The target is a WXG100 family type VII secretion target protein from Ilumatobacter sp.: MANFTGMDIPAVRNLSKQLKGRADEIQTISQQLTSQLDSTPWKGPDRQQFHGEWNGRYRQALNTVVQGLEQASQTAQRNADEQEQASSR

The starting design is a 90-residue minibinder: MPSLEEILEELLEFARVVKRQLAPLIEMIERRIPPEEEEPDPDPDDPEDPPIRLRFFREFLEALRAIYEDIEQIQRRARRMLRQARRAAA

Modelled complex:
């Protein structure tokens, strides 16, 4: 109780915003590289194998990371909102 | 109603889990994309020359590394705030 001040709420919101920003960057980079891979004049079985690994493994791992970052961000934001409401007189 | 300490501990746990997912992904990509200085010169007779496709994935790898470091900075800030909250409670 006494350890949560008005300055702490904005600091938690800032950390939440930073986590959300990282999630957005990963989504953007994943989409951009998927488009670049699809448009690259690269042919042959090596391309087919990498394309399969990209869509099946790498993108799935990135989606898991994005979901974790978004969940962390949403939880931090909700907690800051609750603390702000509890602190309002 | 969670305390500041509880909020920071939860945030650190999420960041730790995210890093554990991200680090193996970075390593997988590093193993499949050789260092730039080990690449052969482009072959003008092969329009599918490896250096062109590898540039796309190197940019991605660099971005992932930067994001990983940013998450570490977020964790360091949260740890400092947590230490301050614990001292104020003592």
């Amino acid at each position: 109780m006494a350890n949560f001040t008005g300055m702490d709420i904005p600091a938690v919101r800032n950390l939440s915003k930073q986590l959300k920003g990282r999630a957005d960057e990963i989504q953007t980079i994943s989409q951009q590289l998927t488009s670049q891979l699809d448009s690259t004049p690269w042919k042959g079985p090596d391309r087919q194998q990498f394309h399969g690994e990209w869509n099946g493994r790498y993108r799935q791992a990135l989606n898991t990371v994005v979901q974790g970052l978004e969940q962390a961000s949403q939880t931090a934001q909700r907690n800051a909102d609750e603390q702000e409401q509890a602190s309002s007189r | 109603m969670p305390s500041l300490e509880e909020i920071l501990e939860e945030l650190l746990e999420f960041a730790r889990v995210v890093k554990r997912q991200l680090a193996p992904l970075i390593e997988m990509i590093e193993r499949r994309i050789p260092p730039e200085e080990e690449e052969p010169d482009p072959d003008p007779d092969d329009p599918e020359d490896p250096p062109i496709r590898l540039r796309f994935f190197r940019e991605f790898l660099e971005a992932l590394r930067a994001i990983y470091e940013d998450i570490e900075q977020i964790q360091r800030r949260a740890r400092r705030m947590l230490r301050q909250a614990r001292r104020a409670a003592a």

The site is a long, mostly helical surface, nonpolar along target L15, L19, I26, L33, F50, W54, L62 and L69, and bordered by charged residues such as R22, E25 and E53. The binder lays two helices along it. All structures and binding outcomes here are computed, not measured. Each variant is compared with the reference, the best design so far.

The first variant combines I7M and E48I. Binder I7, in the first helix, rests against target F4, V12 and N79, while loop residue E48 only grazes target P41 and K43. By the score, the variant is inferior. It cannot be placed on the target with confidence, so the cause is unclear, though flexible methionine may fill the pocket less snugly.

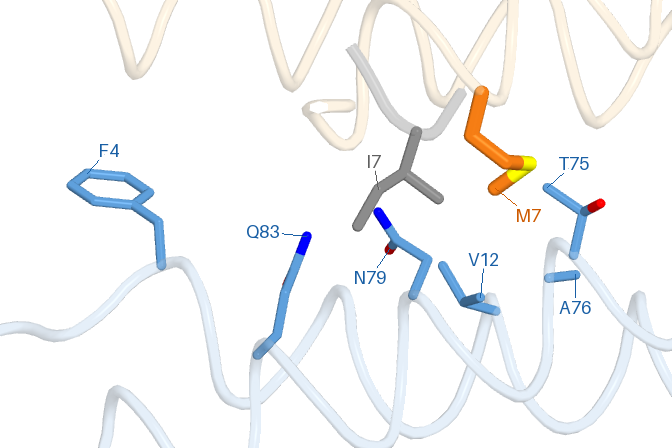
I7M near target F4, V12 and N79, with the old side chain gray, the new one orange and target residues blue. The close-ups each come from a single predicted structure, whose polar contacts are dashed; the discussion ignores those that don't recur across predictions.

Next come I7A, F57G, I67R and R77Q. Besides I7, these alter second-helix residues: F57 lies on target F50, I67 on target R22 and I26, and R77 touches target L15 and hydrogen-bonds to N14. The result is far inferior, with no reliable pose. Alanine and glycine remove nonpolar bulk, and arginine at 67 may repel target R22.

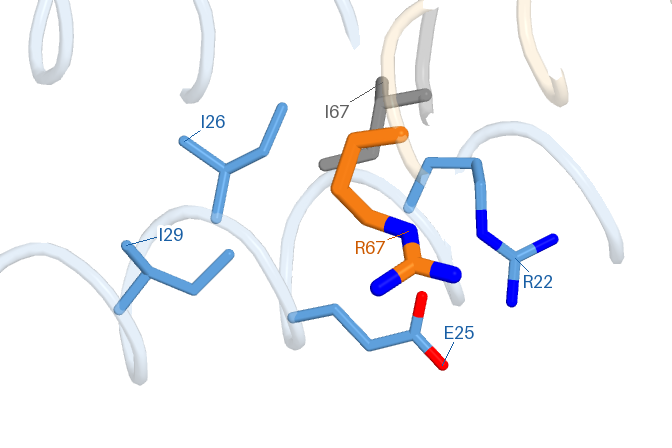
I67R beside target R22, E25 and I26.

I29F and F56A change a first-helix contact with target Y58 and a second-helix contact with target Q36 and T40. The score puts this pair far below the reference, and its placement is uncertain. The added ring could crowd one spot while the deleted ring leaves a gap at another.

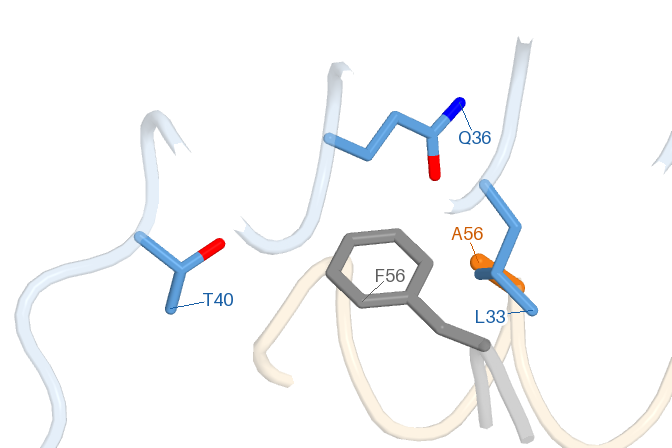
F56A with target L33, Q36 and T40.

R32S and D70E alter two salt bridges. Binder R32 pairs with target E53 and hydrogen-bonds to Y58, near the like-charged R57; binder D70 pairs with target R22, near E25. This variant is far inferior and yields no trustworthy complex. Glutamate keeps its charge, whereas serine has neither arginine's charge nor its reach, making R32S the likelier culprit.

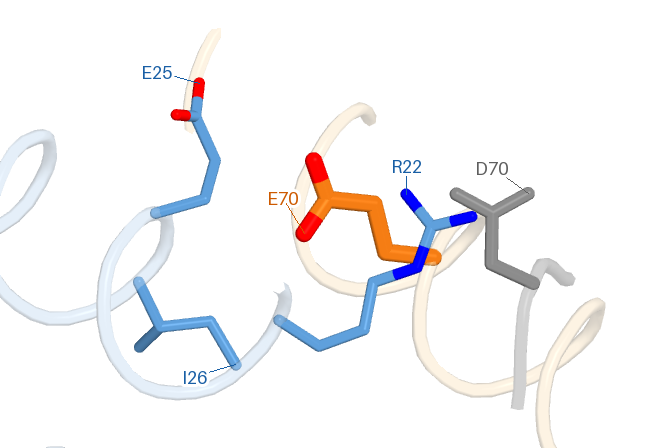
D70E next to target R22 and E25.

D49N changes a loop residue with no lasting target contact, and F60L changes a second-helix ring lying against target I29, L33, W54 and L62. The variant is far superior by the score and becomes the reference. L60 touches only target L33 and W54, and N49 remains out of contact. Leucine may let the helix seat more comfortably, or removing a charge may help the acidic loop; the two effects cannot be separated.

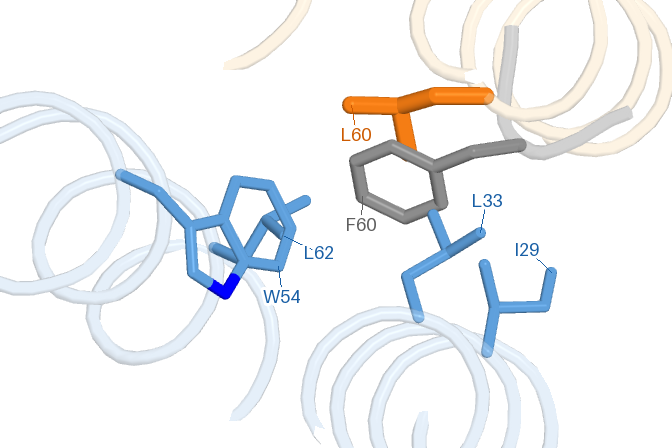
F60L among target I29, L33, W54 and L62.

In the first helix, V18I enlarges a residue on target G68 and L69, and R32M replaces the partner of target E53 and Y58. Together they are far inferior, with no dependable pose. Methionine cannot make the salt bridge, again suggesting that R32's polar contacts matter, although isoleucine may also be too large opposite the glycine.

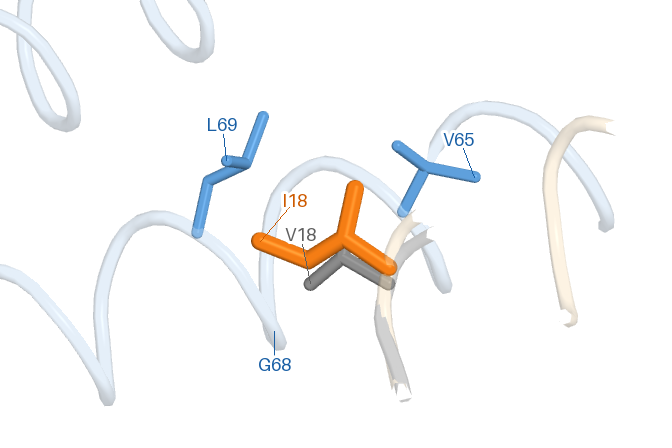
V18I, overlaid on the reference pose, facing target V65, G68 and L69.

Another variant carries L11Y, M28W, E59Y and A89Q. Binder L11 meets target L15 and L19, M28 meets target R57 and Y58, E59 brushes target L33 and Q36, and A89 has no stable contact. It proves far inferior, and the model cannot settle on an arrangement. Three new aromatic rings may be more than the interface can accommodate.

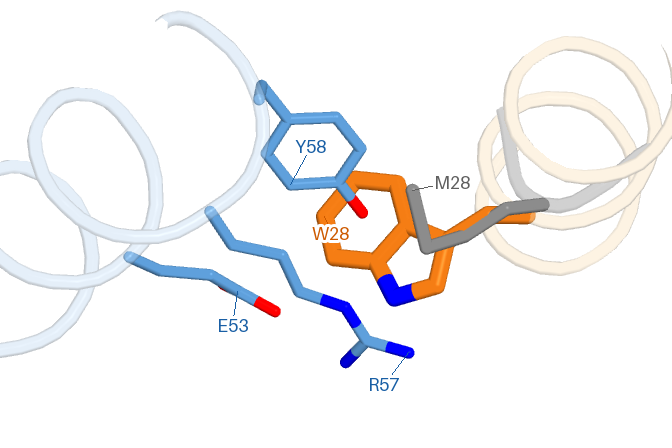
M28W, overlaid on the reference pose, near target R57 and Y58.

F57V and I67Q revisit the second helix, where F57 now lies against target F50 and Y58, and I67 against target R22 and I26. By the score the pair is far inferior, again without a credible pose. Valine offers less surface than the ring and glutamine is polar, so both probably sacrifice nonpolar packing.

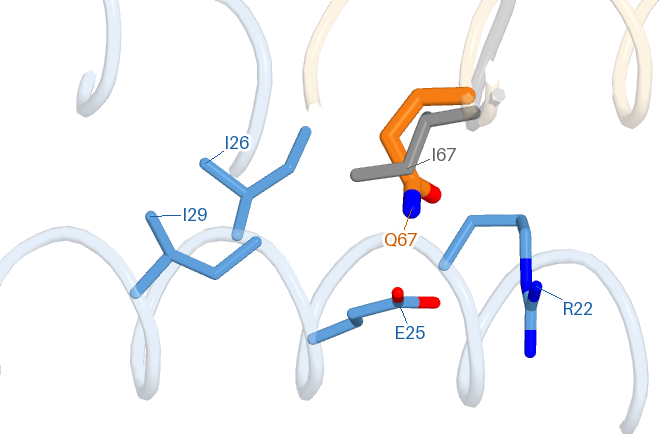
I67Q, overlaid on the reference pose, beside target R22 and I26.

M1S shortens the binder's first residue, which touches target Q83 and A86, and F14Y adds a hydroxyl to the first-helix ring on target Q71, A72 and T75. This variant is superior, and both substitutions are carried forward. Y14 keeps the same neighbours, S1 makes only glancing contact, and binder E10 gains a hydrogen bond to target N79, while binder P2 loses one to Q83. Tyrosine plausibly suits this partly polar patch, but either substitution could be responsible.

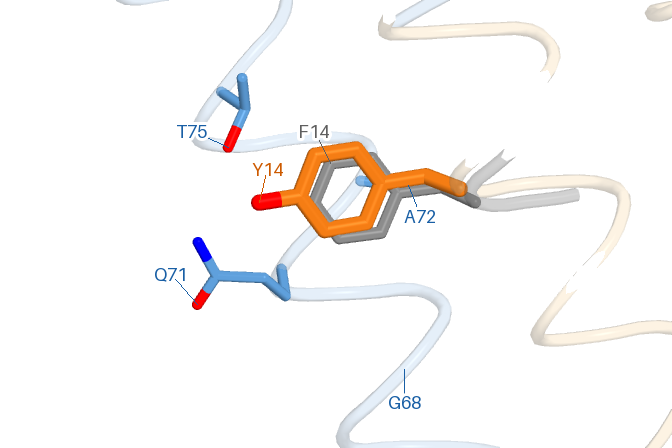
F14Y against target Q71, A72 and T75.

Y14R then replaces that ring on target Q71, A72 and T75, alongside A88Q at a position with no persistent contact. The score is essentially unchanged, and the reference stays. R14 lies on target A72 and T75 and hydrogen-bonds to T75, while Q88 just reaches target M1. A long side chain with a polar tip can apparently stand in for the ring.

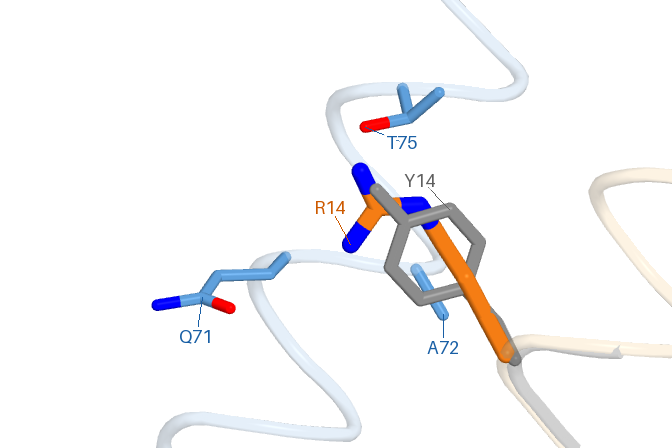
Y14R with target Q71, A72 and T75.

L25V and F56D alter one contact on each helix: L25 sits on target A61 and L62, and F56 now nestles against target L33, F50 and W54. The outcome is far inferior, with no convincing placement. A carboxylate among nonpolar residues is likely costly, and valine may fall short of leucine's partners.

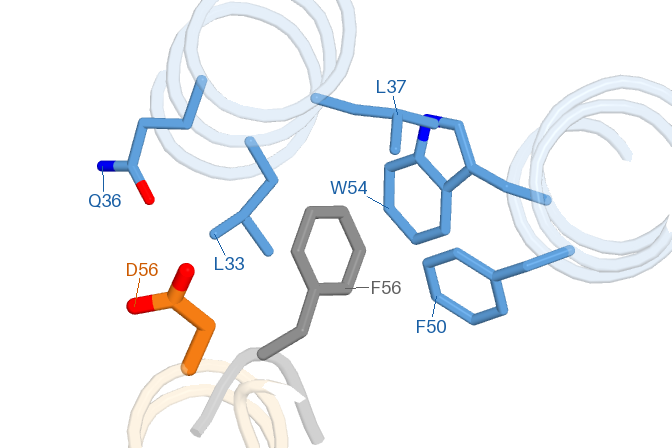
F56D, overlaid on the reference pose, among target L33, F50 and W54.

E59D, D70W, I74V and M81L all fall in the second helix. The original residues touch, in order, target L33, R22, Q18 with L19, and A11. The variant is far inferior by the score, and its pose is unresolved. Tryptophan may crowd target R22, while the other three shorten side chains that were making contact.

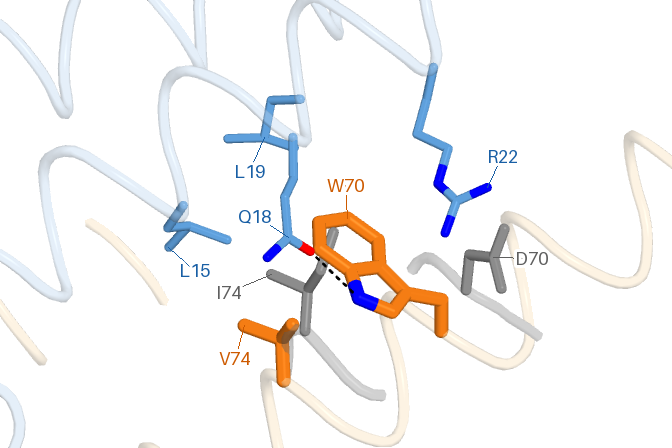
D70W and I74V near target Q18, L19 and R22.

L11V shrinks the residue on target L15 and L19, and D70E lengthens the salt-bridge partner of target R22. This pair is also far inferior. V11 touches target A76 instead of the two leucines, and E70 rests on R22 without the salt bridge. Hydrogen bonds from binder E10 and R77 disappear as well. Valine may be too short to reach target L15, though its effect is not isolated.

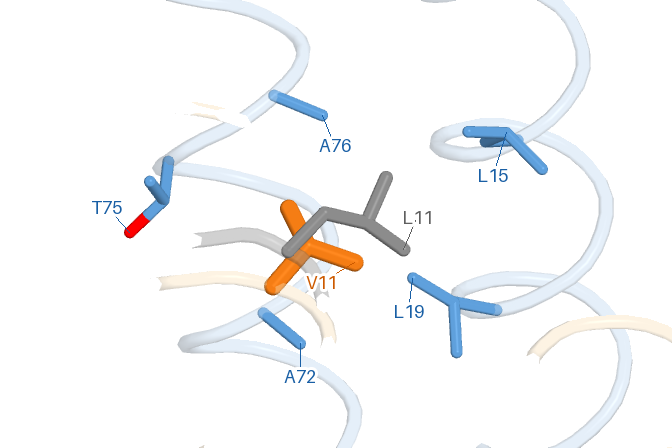
L11V between target L15, L19 and A76.

The following variant has E10N, L25Q, I52L and I71V. Binder E10 touches target T75 and hydrogen-bonds to N79, L25 lies on target A61 and L62, I52 on target T40 and W42, and I71 on target L69. The score rates it far inferior, and no pose is reliable. Polar glutamine on a nonpolar patch is one plausible cause among the four.

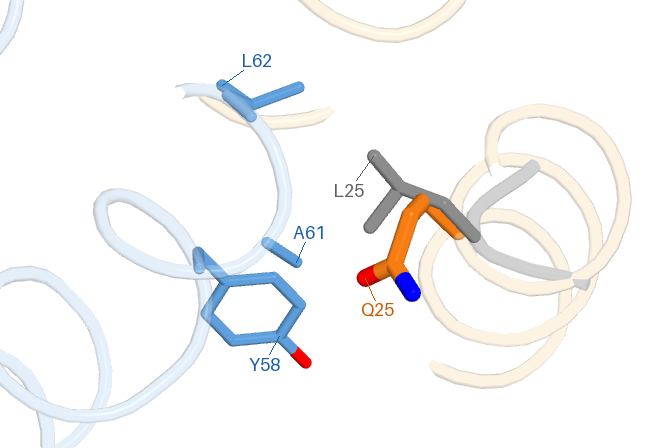
L25Q beside target Y58, A61 and L62.

P2T, L4W and L8F change the binder's N-terminal end, and I67E the second helix. P2 touches target N79, L4 touches target F4 and D8, L8 has no consistent partner, and I67 lies on target R22 and I26. The combination is inferior, although it forms new contacts. T2 makes a backbone hydrogen bond to target Q83, W4 reaches target D8, I9, V12 and Q83, and F8 meets target D8 and V12. E67 forms a salt bridge with target R22 but sits near E25, so repulsion and lost nonpolar character may outweigh the additions.

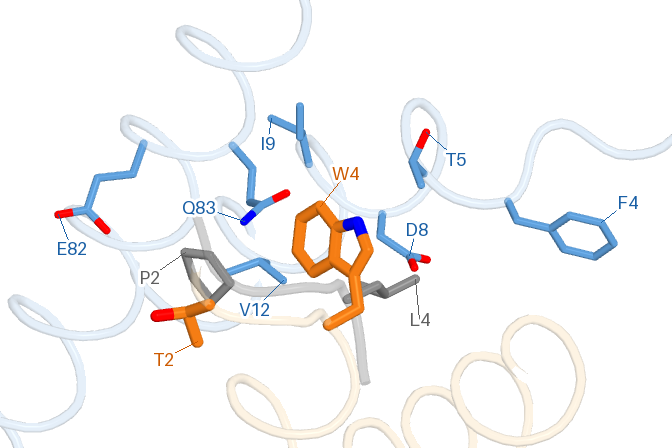
L4W and P2T near target D8, I9, V12 and Q83.

I7L and I52Y replace isoleucines that lie, respectively, on target V12 and N79 and on target T40 and W42. By the score, this is far inferior. L7 keeps only target N79, Y52 keeps only target T40, and binder E10 loses its hydrogen bond. Each position gives up its nonpolar partner, suggesting that isoleucine's shape fits better.

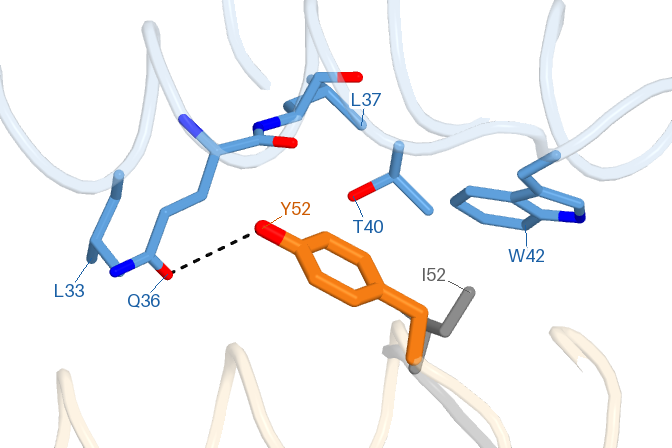
I52Y near target T40 and W42.

L4Y, L11I, D70E and R77Q arrive together. Binder L4 touches target F4 and D8, L11 touches target L15 and L19, D70 pairs with target R22, and R77 lies on target L15 while hydrogen-bonding to N14. The variant is superior and becomes the reference. Y4 spreads over target M7, D8, I9 and V12 and hydrogen-bonds to the D8 backbone. I11 reaches target A76, as valine did, but also keeps L15. E70 and Q77 retain their packing without the salt bridge or hydrogen bond, and binder Y14 gains a hydrogen bond to target T75. The fit at positions 4 and 11 plausibly explains the gain, though no substitution can be credited alone.

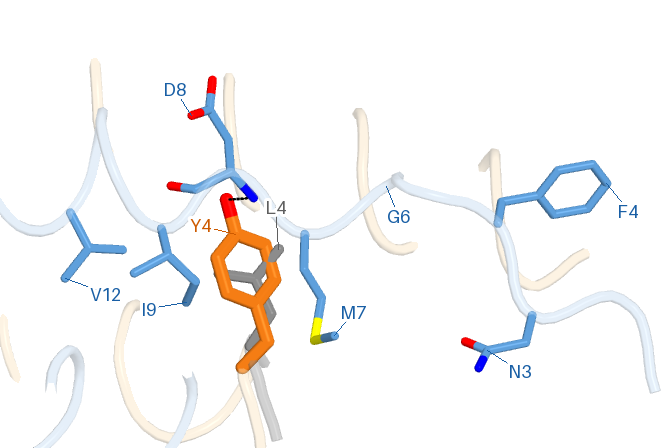
L4Y against target M7, D8, I9 and V12.

I7F, E10Y, E48L and F57R act on that new reference. Binder I7 touches target V12, N79 and Q83, E10 hydrogen-bonds to target N79, E48 rests on target W42, and F57 on target F50 and Y58. The score finds the variant far inferior. F7 gains target F4, T75 and A76, Y10 trades the hydrogen bond for contact with target T75, and L48 stays on W42. R57 forms a salt bridge with target E53 but leaves Y58. Binder P2 loses its contacts, so the new rings may displace the N-terminus.

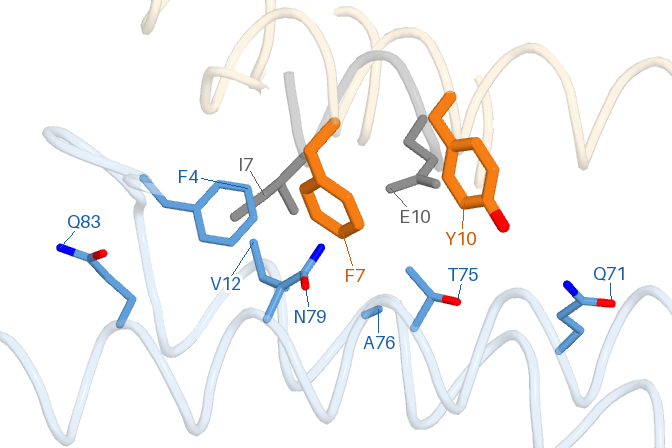
I7F and E10Y near target V12, T75 and N79.

The best design overall carries M1S, L4Y, L11I, F14Y, D49N, F60L, D70E and R77Q. It is far superior to the start by the score, and its interface is predicted with confidence: SPSYEEILEEILEYARVVKRQLAPLIEMIERRIPPEEEEPDPDPDDPENPPIRLRFFRELLEALRAIYEEIEQIQRQARRMLRQARRAAA

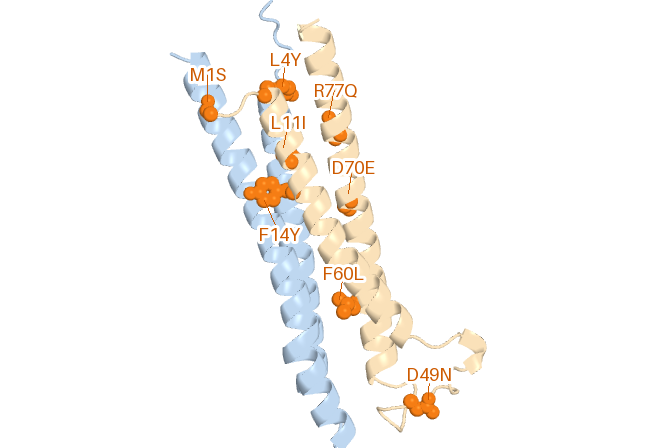
The final complex, with the target pale blue, the binder pale orange and the substituted side chains as orange spheres.

For this target, the predictions favor a continuous, closely fitted nonpolar face, although combined substitutions make each preference an inference. On the binder's first helix, that means tyrosine at 4 over target residues 7 to 12, isoleucines at 7 and 11 against target V12 and L15, and leucine at 25 on target A61 and L62. Position 14 suits a large side chain with a polar tip near target T75. Arginine at 32, paired with target E53, appears worth keeping, as does the hydrogen bond from binder E10 to target N79.

On the second helix, the predictions favor phenylalanines at 56 and 57 and leucine at 60 around target L33, F50, W54 and Y58, with isoleucines at 52, 67, 71 and 74. The salt bridge from binder position 70 and the hydrogen bond from 77 seem dispensable. The changes to avoid are shrinking the aromatic anchors, placing polar or charged groups at binder positions 25, 56, 57 or 67, and adding several bulky rings at once. Extra contacts, even new salt bridges, do not by themselves improve predicted binding.